# Reading a nanobody interface on a *Nocardia* toxin-like protein, mutation by mutation

The surface covered by this binder is dominated by a helix studded with acidic side chains. Small residues sit between the acids, a greasy patch lies at one edge, and a nearby loop adds another acid. A few basic side chains line the rim. The protein is a putative toxin from *Nocardia farcinica*, and the sequence below may be only one domain of it. The binder is a nanobody, a single antibody domain that reaches its target mainly through three loops, CDR1 to CDR3.

Nothing described here was made in a laboratory or tested: the structures and the binding effects are all computed predictions.

Target sequence: MQAKESFVGDSGKRRIPDDIDHGQSRLIEVKNVREQRLTEQIADDLSYCEDRGYEFVLITDDNTIIHHSLQALIDQGRIKHVKMDLQS

Starting nanobody: QVQLQESGGGLVQPGGSLRLSCAASGTIVSLRSMGWYRQAPGKERELVASIYRTGVLIYAESVEGRFTISRDNVKNTLYLQMNSLKPEDTAMYYCRDERSGSWGQGTQVTVSS

Residues are numbered sequentially along each chain as shown, not by an antibody numbering scheme.

In the starting model, CDR2 of the binder did much of the work. Its Tyr52 packed on the target's Asp10, Ala43 and Asp44, and hydrogen-bonded to Asp44 and to the backbone of Glu40. Binder Arg53 formed salt bridges with target Asp10 and Asp51. Binder Val56 and Ile58 covered the greasy edge around target Leu38, while the backbone of binder Thr54 hydrogen-bonded to target Arg78. From CDR3, binder Arg99 paired with target Asp10, but binder Glu98 sat close to target Glu40, which carries the same charge. In the framework, binder Leu47 packed on Glu40 and binder Glu64 paired with target Arg37.

Each mutant below was compared with the running best, which at the outset was the starting design.

## Ile58Phe

This mutation put a flat aromatic ring in place of a branched aliphatic side chain in CDR2. The mutant was a poorer predicted binder, so the starting design remained the running best. Ile58 had packed on the target's Leu38, Thr39 and Ala43. The model did not place Phe58 reliably, so its new contacts cannot be read. Both side chains are hydrophobic, which makes size the likelier problem: the ring may have been too bulky for this spot.

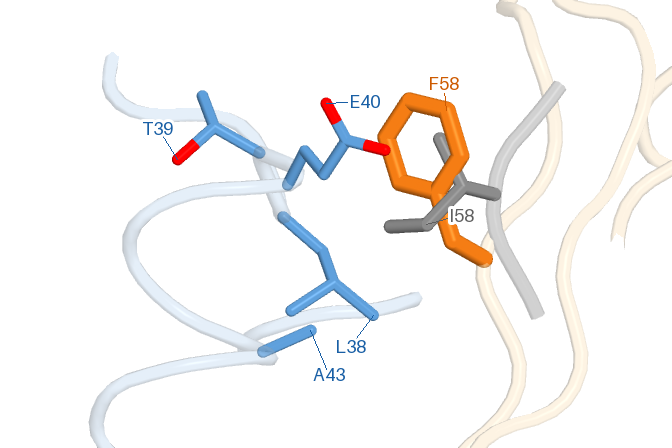
Ile58Phe, with the old side chain in gray, the new one in orange, and target residues Leu38, Thr39, Glu40 and Ala43 in blue. The close-ups each come from a single predicted structure, whose polar contacts are dashed; the text follows the consensus of the predictions, so the two can differ.

## Val56Leu

Two positions earlier in CDR2, valine became leucine, a slightly larger side chain of the same greasy character. Predicted affinity decreased, and the mutation was not kept. Val56 had packed between the target's Leu38 and Leu73. No dependable position emerged for Leu56, so the loss cannot be traced to a particular contact. Since hydrophobicity was preserved, the extra bulk is a reasonable suspect.

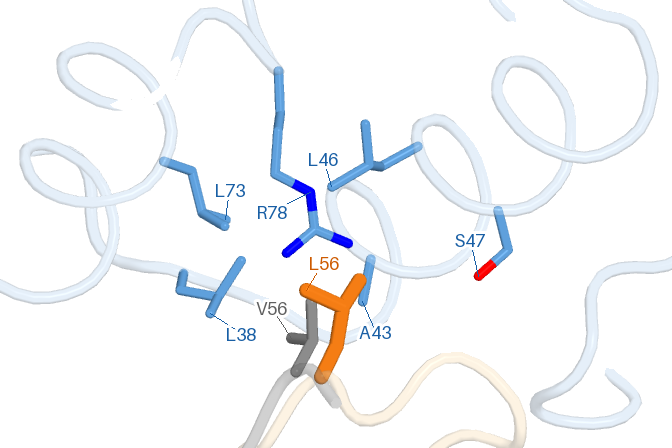
Val56Leu, shown with target residues Leu38, Ala43, Leu46, Ser47, Leu73 and Arg78.

## Tyr52His and Leu57Phe

This mutant carried two CDR2 mutations. Tyr52, a central contact residue, became histidine, and Leu57, which made only slight contact with target Leu38, became phenylalanine. Together they were predicted to weaken binding, and the running best stood.

Tyr52 had packed on target Asp10, Ala43 and Asp44 while hydrogen-bonding to Asp44 and the backbone of Glu40. Neither new side chain was placed with confidence. Histidine is smaller than tyrosine and lacks its hydroxyl, so it may not have replaced those contacts, but this mutant alone cannot divide the blame between the two mutations.

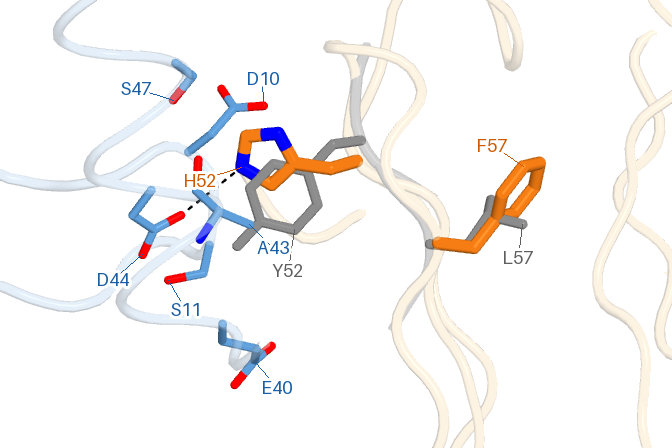
Tyr52His and Leu57Phe, shown with target residues Asp10, Ser11, Glu40, Ala43, Asp44 and Ser47.

## Ile58Val and Glu98Lys

Here position 58 in CDR2 was trimmed from isoleucine to valine, and Glu98 in CDR3 was switched from a negative to a positive side chain. The pair gave a better predicted binder and became the running best.

Val58 kept its packing on target Thr39 but no longer packed on Leu38 or Ala43. Glu98 had packed on target Ser11 with its charge uncomfortably near target Glu40; Lys98 still packed on Ser11 and now formed a salt bridge with Glu40. Elsewhere, binder Ser33 gained a hydrogen bond to target Asp10, and binder Tyr52 exchanged its bond to the Glu40 backbone for one to the Glu40 side chain. Turning a repulsion into an attraction probably helped, though the two mutations came together and neither can claim the gain.

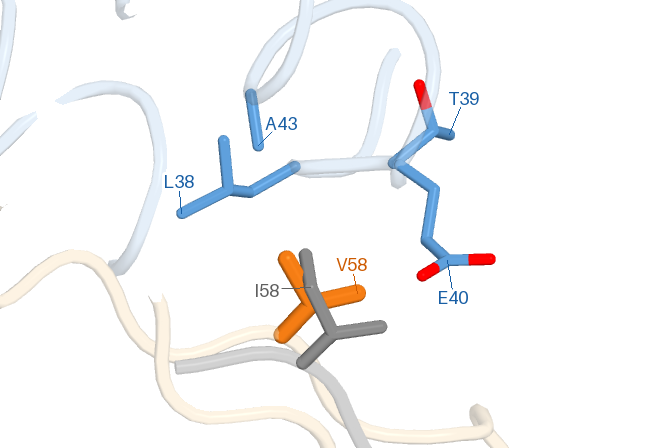
Ile58Val, shown with target residues Leu38, Thr39, Glu40 and Ala43.

## Val56Trp

Position 56 in CDR2 next received tryptophan, the largest natural side chain. The result was a poorer predicted binder, and Val56 stayed. That valine packed on target Leu38 and Leu73, while the modelled position of Trp56 was too uncertain to interpret. Tryptophan can make broad greasy contacts, but only where there is room, and its sheer size is the simplest explanation for the predicted loss.

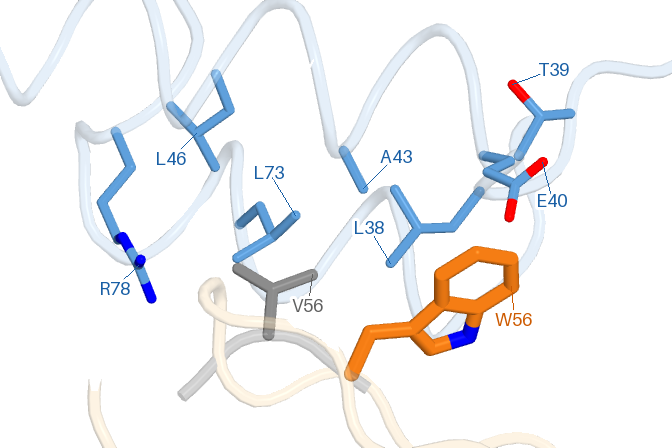
Val56Trp, shown with target residues Leu38, Thr39, Glu40, Ala43, Leu46, Leu73 and Arg78.

## Val58Asp

This mutation exchanged the greasy Val58 of CDR2 for a negatively charged aspartate. It was predicted to weaken binding severely, and the running best was unchanged. Val58 had packed on target Thr39, close to the acidic Glu40. Asp58 had no trustworthy placement in the model. A likely reason for the large drop is that a charged group suits a packing position poorly, the more so when its charge matches that of a neighboring target residue.

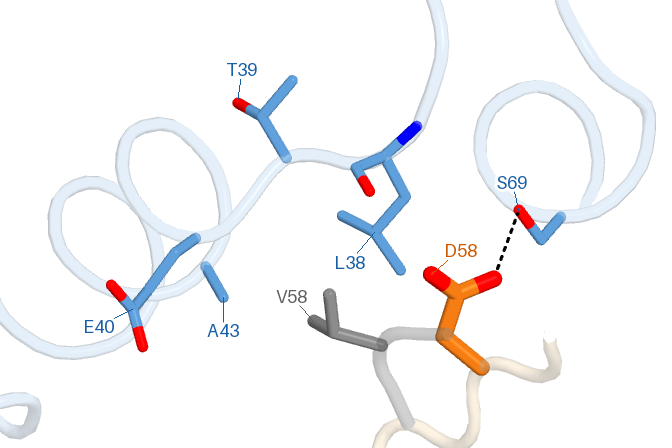
Val58Asp, shown with target residues Leu38, Thr39, Glu40, Ala43 and Ser69.

## Val56Gln

Glutamine replaced Val56 in CDR2, bringing a longer side chain with a polar end. Predicted affinity decreased, and the mutation was dropped. The valine it replaced sat against two target leucines, Leu38 and Leu73. Where Gln56 would settle remained unclear. An uncharged polar group gains little from leucine neighbors, so both its polarity and its added length may have counted against it.

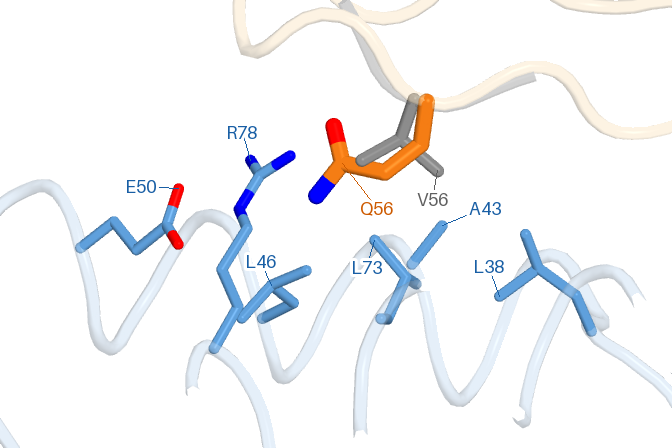
Val56Gln, shown with target residues Leu38, Ala43, Leu46, Glu50, Leu73 and Arg78.

## Tyr52Phe and Val58Ser

Two CDR2 contact residues changed at once: Tyr52 lost its hydroxyl by becoming phenylalanine, and Val58 became the small, polar serine. This was a far poorer predicted binder, and neither mutation was carried forward.

In the running best, Tyr52 packed on target Asp10, Ala43 and Asp44 and hydrogen-bonded to Glu40 and Asp44, while Val58 packed on target Thr39. The model could not settle either replacement. Phenylalanine cannot make tyrosine's side-chain hydrogen bonds, and serine offers less greasy surface than valine. Either change could have hurt, and the mutant does not separate them.

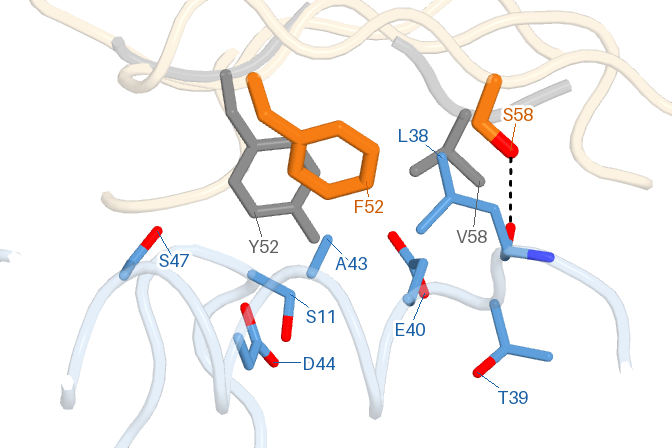
Tyr52Phe and Val58Ser, shown with target residues Ser11, Leu38, Thr39, Glu40, Ala43, Asp44 and Ser47.

## Tyr59Ser

At the end of CDR2, the large aromatic Tyr59 was cut down to serine. Predicted binding was essentially unchanged, and the running best was retained. Tyr59 had only grazed target Arg37, and Ser59 made no lasting contact with the target, so there was little to lose. Elsewhere, binder Glu64 picked up a hydrogen bond to target His67, with no clear predicted benefit.

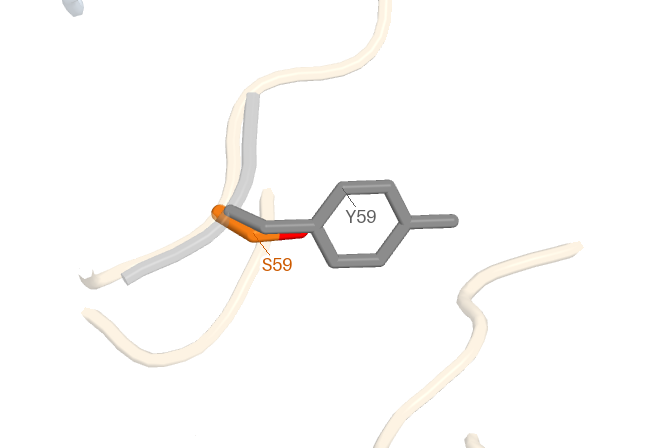
Tyr59Ser, with no target residue close enough to be drawn.

## Val58Thr and Tyr59Met

This double mutant placed threonine at position 58 and methionine at position 59, both in CDR2. Binding was predicted to weaken greatly, so Val58 and Tyr59 remained. Val58 had packed on target Thr39, and Tyr59 had made only marginal contact with target Arg37. Neither new side chain could be positioned reliably. Threonine is close to valine in size but more polar, which may be a poor trade at a packing position. Still, the drop belongs to the pair, and the share due to methionine is unknown.

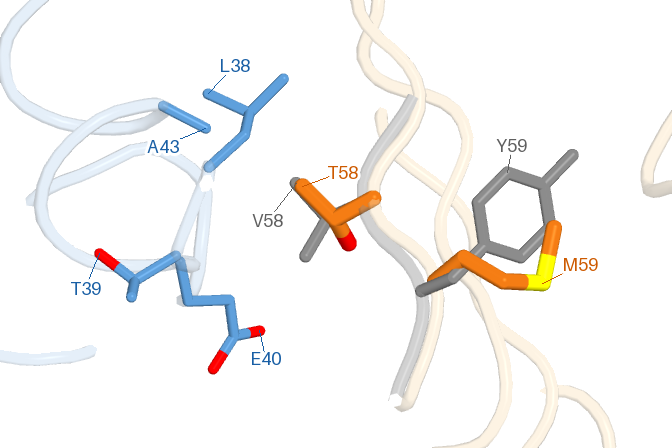
Val58Thr and Tyr59Met, shown with target residues Leu38, Thr39, Glu40 and Ala43.

## Ser33Thr

In CDR1, Ser33 gained a methyl group by becoming threonine. The mutant was a better predicted binder and became the running best. Ser33 had hydrogen-bonded to target Asp10; in the new model Thr33 packed against that same aspartate instead. Binder Tyr52 also shifted its hydrogen bond from the side chain of target Glu40 back to its backbone. Threonine's extra methyl offers more surface for packing while keeping the hydroxyl, a plausible though modest explanation for the predicted gain.

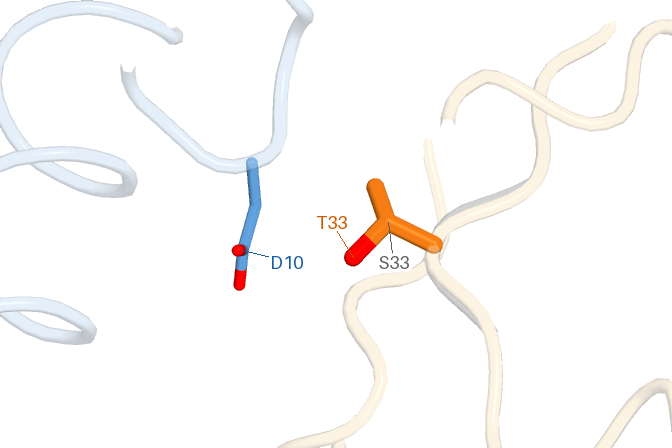
Ser33Thr, shown with target residue Asp10.

## Val58Ile

This mutation returned position 58 in CDR2 to isoleucine, now in the company of Thr33 and Lys98. It gave a poorer predicted binder, and Val58 was kept. Valine had packed on target Thr39 and Glu40, whereas isoleucine packed on Leu38, Thr39 and Ala43. The new set looks at least as good on paper, so the contacts do not explain the loss. The comparison does isolate the residue, however: in this background, the smaller valine was preferred.

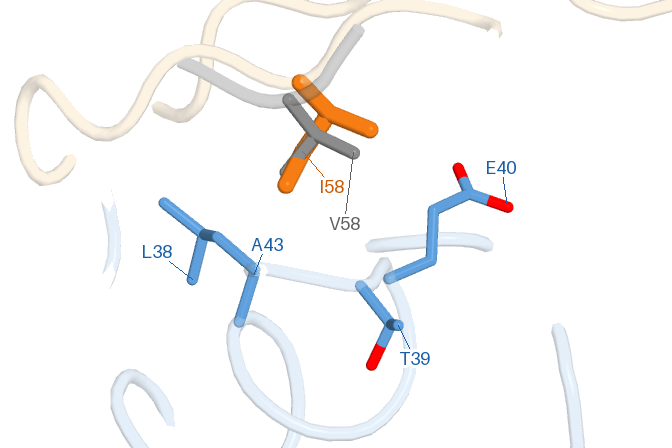
Val58Ile, shown with target residues Leu38, Thr39, Glu40 and Ala43.

## Tyr52Arg and Leu57Pro

In this CDR2 double mutant, Tyr52 became a positively charged arginine and Leu57 became the rigid proline. Predicted affinity fell sharply, and the running best held. Tyr52 had packed on target Asp10, Ala43 and Asp44, with hydrogen bonds to Asp44 and the Glu40 backbone; Leu57 had only skimmed target Leu38. The model gave no dependable arrangement for either replacement. Arginine's charge might seem suited to such an acidic surface, but it brings no aromatic ring. Proline may also have disturbed the loop, so the cause stays shared.

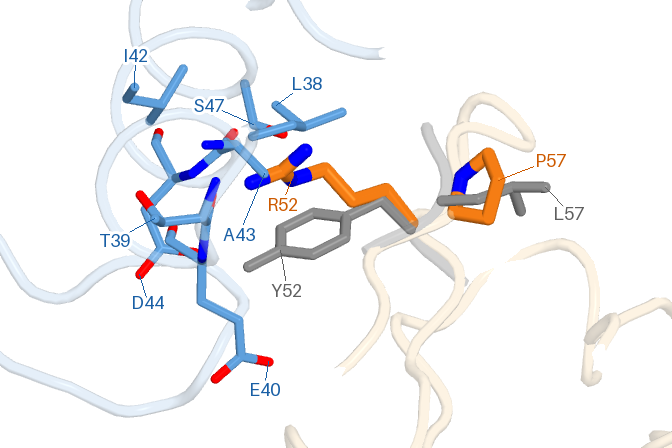
Tyr52Arg and Leu57Pro, laid onto the earlier design's pose, with target residues Leu38, Thr39, Glu40, Ile42, Ala43, Asp44 and Ser47.

## Ser50Met

Ser50, at the start of CDR2, was replaced by the longer, greasy methionine. This was predicted to weaken binding, and serine stayed. Ser50 had hydrogen-bonded to target Glu40; Met50 packed on target Ser11 instead. The salt bridge between binder Lys98 and Glu40 also disappeared. In partial exchange, Thr33 hydrogen-bonded to target Asp10, and Lys98 to the backbone of target Ser11. Methionine's side chain cannot stand in for serine's hydroxyl beside an acid, and the poorer partnering of Glu40 probably outweighed the new contacts.

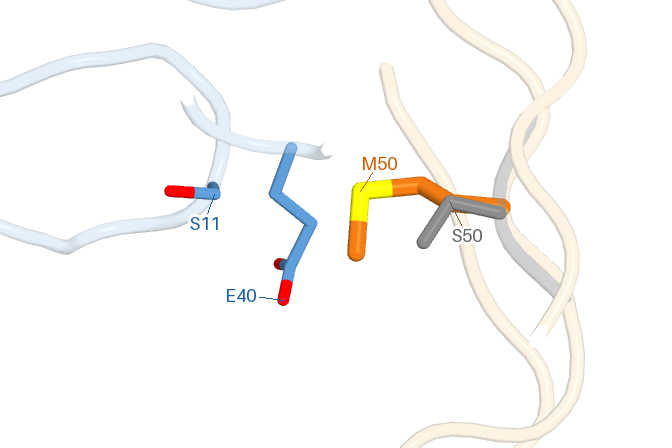
Ser50Met, shown with target residues Ser11 and Glu40.

## Leu57Phe

Phenylalanine replaced Leu57 in CDR2, this time as a single mutation. Predicted binding was about the same, and the running best kept its leucine. Both side chains made only glancing contact with target Leu38, which fits the lack of effect. Binder Tyr52 additionally packed on target Glu40, without a clear predicted gain. This neutral result hints that Tyr52His was the more harmful partner in the earlier double mutant, although that pair was judged in a different background.

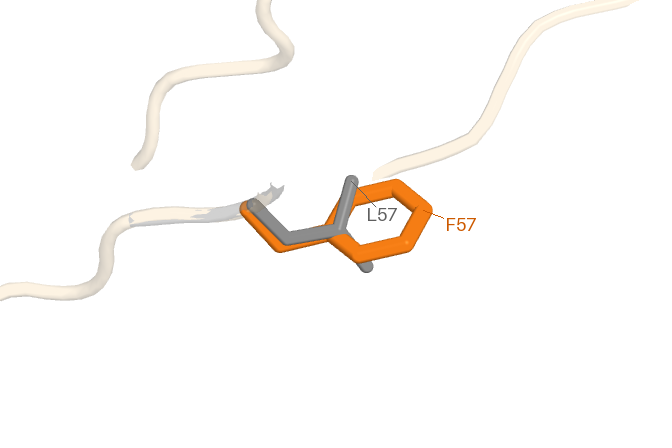
Leu57Phe, with no target residue close enough to be drawn.

## Tyr52Phe and Arg53Phe

Neighboring CDR2 residues Tyr52 and Arg53 both became phenylalanine. The mutant was a much poorer predicted binder, and both original residues were retained. Tyr52 had supplied packing on target Asp10, Ala43 and Asp44 plus hydrogen bonds to Asp44 and the Glu40 backbone, while Arg53 had formed salt bridges with target Asp10 and Asp51. The new side chains had no reliable placement. Phenylalanine can offer neither tyrosine's hydroxyl nor arginine's charge, so a heavy loss beside these acids is unsurprising, but its division between the two positions is unknown.

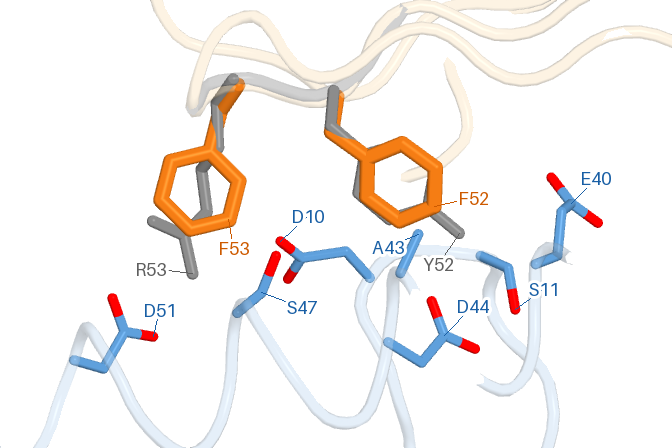
Tyr52Phe and Arg53Phe, laid onto the earlier design's pose, with target residues Asp10, Ser11, Glu40, Ala43, Asp44, Ser47 and Asp51.

## Thr54Asn

Near the tip of CDR2, Thr54 became asparagine, exchanging a hydroxyl and a methyl for an amide. This mutation was predicted to strengthen binding, and it was carried forward. Thr54 had made only light contact with target Ser47, Glu50 and Arg78. The side chain of Asn54 hydrogen-bonded to Glu50, while its backbone hydrogen-bonded to Arg78. A polar amide that can engage an acidic neighbor is a sensible explanation for the improvement.

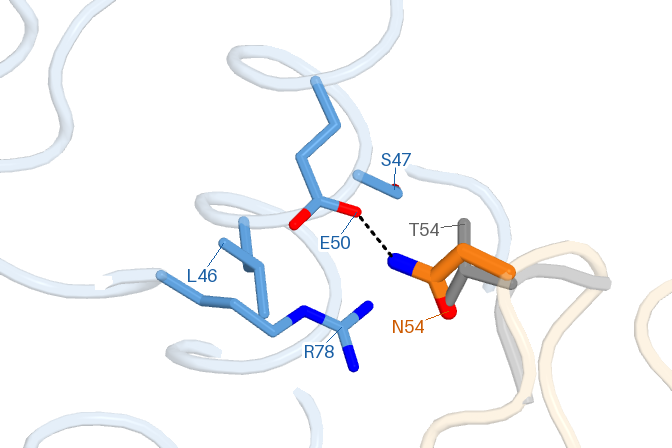
Thr54Asn, shown with target residues Leu46, Ser47, Glu50 and Arg78.

## Ile28Asp and Lys98Gly

This mutant changed Ile28 in CDR1 to aspartate and Lys98 in CDR3 to glycine, which has no side chain beyond a hydrogen. It was a better predicted binder and replaced the running best.

Neither Ile28 nor Asp28 made steady contact with the target. Lys98 gave up its packing on target Ser11 and its salt bridge with Glu40, leaving Gly98 with only faint contact with Asp10, Ser11 and Gly12. Other binder residues gained contacts: Tyr37 hydrogen-bonded to Glu40, Val58 packed on Leu38, and Glu64 hydrogen-bonded to His67. These gains may have compensated for the lost salt bridge, but the contacts do not show which mutation mattered.

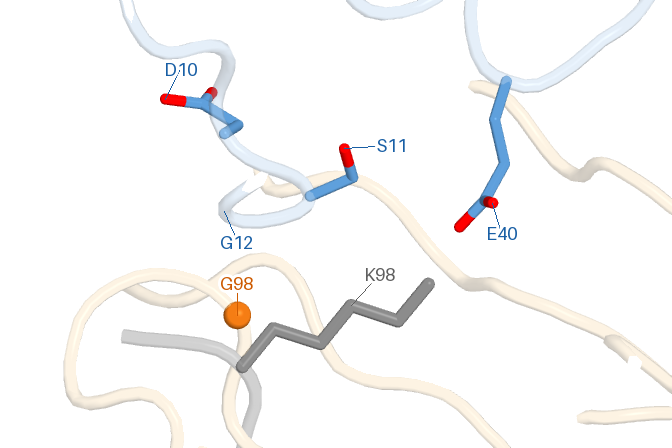
Lys98Gly, shown with target residues Asp10, Ser11, Gly12 and Glu40.

## Tyr52Lys

Tyr52 in CDR2 was replaced on its own by lysine, a flexible, positively charged side chain. The mutant was a far poorer predicted binder, and tyrosine was kept. It had packed on target Asp10, Ala43 and Asp44 and hydrogen-bonded to Asp44 and the Glu40 backbone. Lys52 could not be placed with confidence. With no second mutation to share the blame, the predicted loss belongs to this swap. Positive charge near the acids was evidently not enough, perhaps because lysine lacks tyrosine's aromatic surface.

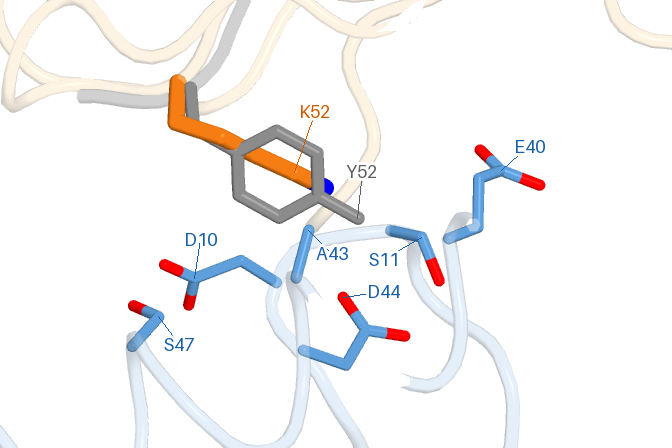
Tyr52Lys, laid onto the earlier design's pose, with target residues Asp10, Ser11, Glu40, Ala43, Asp44 and Ser47.

## The overall best design

The best design overall was the mutant that introduced Asp28 and Gly98, which also carried Thr33, Asn54 and Val58 from earlier rounds. It was a far better predicted binder than the starting nanobody.

Best design: QVQLQESGGGLVQPGGSLRLSCAASGTDVSLRTMGWYRQAPGKERELVASIYRNGVLVYAESVEGRFTISRDNVKNTLYLQMNSLKPEDTAMYYCRDGRSGSWGQGTQVTVSS

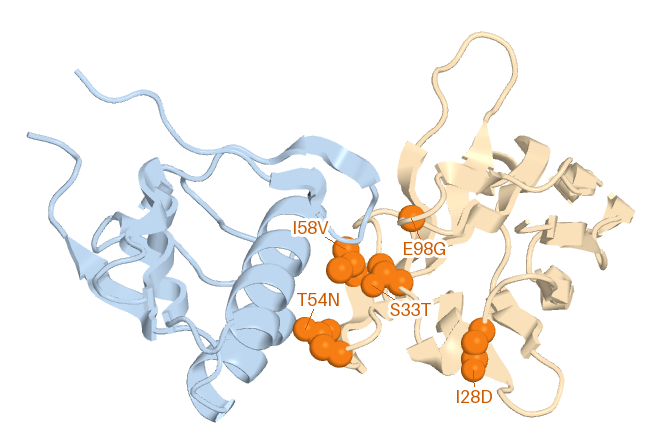
The whole final complex, with the target in pale blue, the binder in pale orange, and the side chains that differ from the start as orange spheres.

## What this target wants from a binder

The predictions favor a CDR2 that meets the acidic helix with a precise mix of side chains. Tyr52 is the clearest anchor: it combines aromatic packing with hydrogen bonds around target Glu40 and Asp44. Lysine alone was strongly disfavored there, and histidine, phenylalanine and arginine all fared poorly, though each arrived with a second mutation. Arg53 looks valuable for its salt bridges with target Asp10 and Asp51, but it was only tested alongside a change at Tyr52.

Near target Leu38, the predictions favor compact, greasy side chains. Valine at position 56 outperformed leucine, tryptophan and glutamine. At position 58, valine was preferred to isoleucine, and phenylalanine did worse than the original isoleucine. Aspartate was strongly disfavored, and serine and threonine appeared only in poor double mutants. Extra bulk and added polarity are both best avoided here.

Small polar groups suit the acidic positions around them. Threonine was favored over serine at position 33, beside target Asp10; asparagine over threonine at 54, near Glu50; and serine over methionine at 50, near Glu40.

Position 98 teaches more caution. Replacing glutamate with lysine, and later lysine with glycine, accompanied predicted gains, but each change came with another mutation. A salt bridge to Glu40 from this position therefore seems dispensable, not demonstrably harmful. Positions 57 and 59 have little grip on the target: Leu57Phe and Tyr59Ser were each neutral alone, making them less promising places to seek affinity.

Finally, binder Arg99 and Glu64 hold charge pairs with target Asp10 and Arg37 in the best model. Neither was varied, so keeping them is a prudent inference from the contacts, not a tested lesson.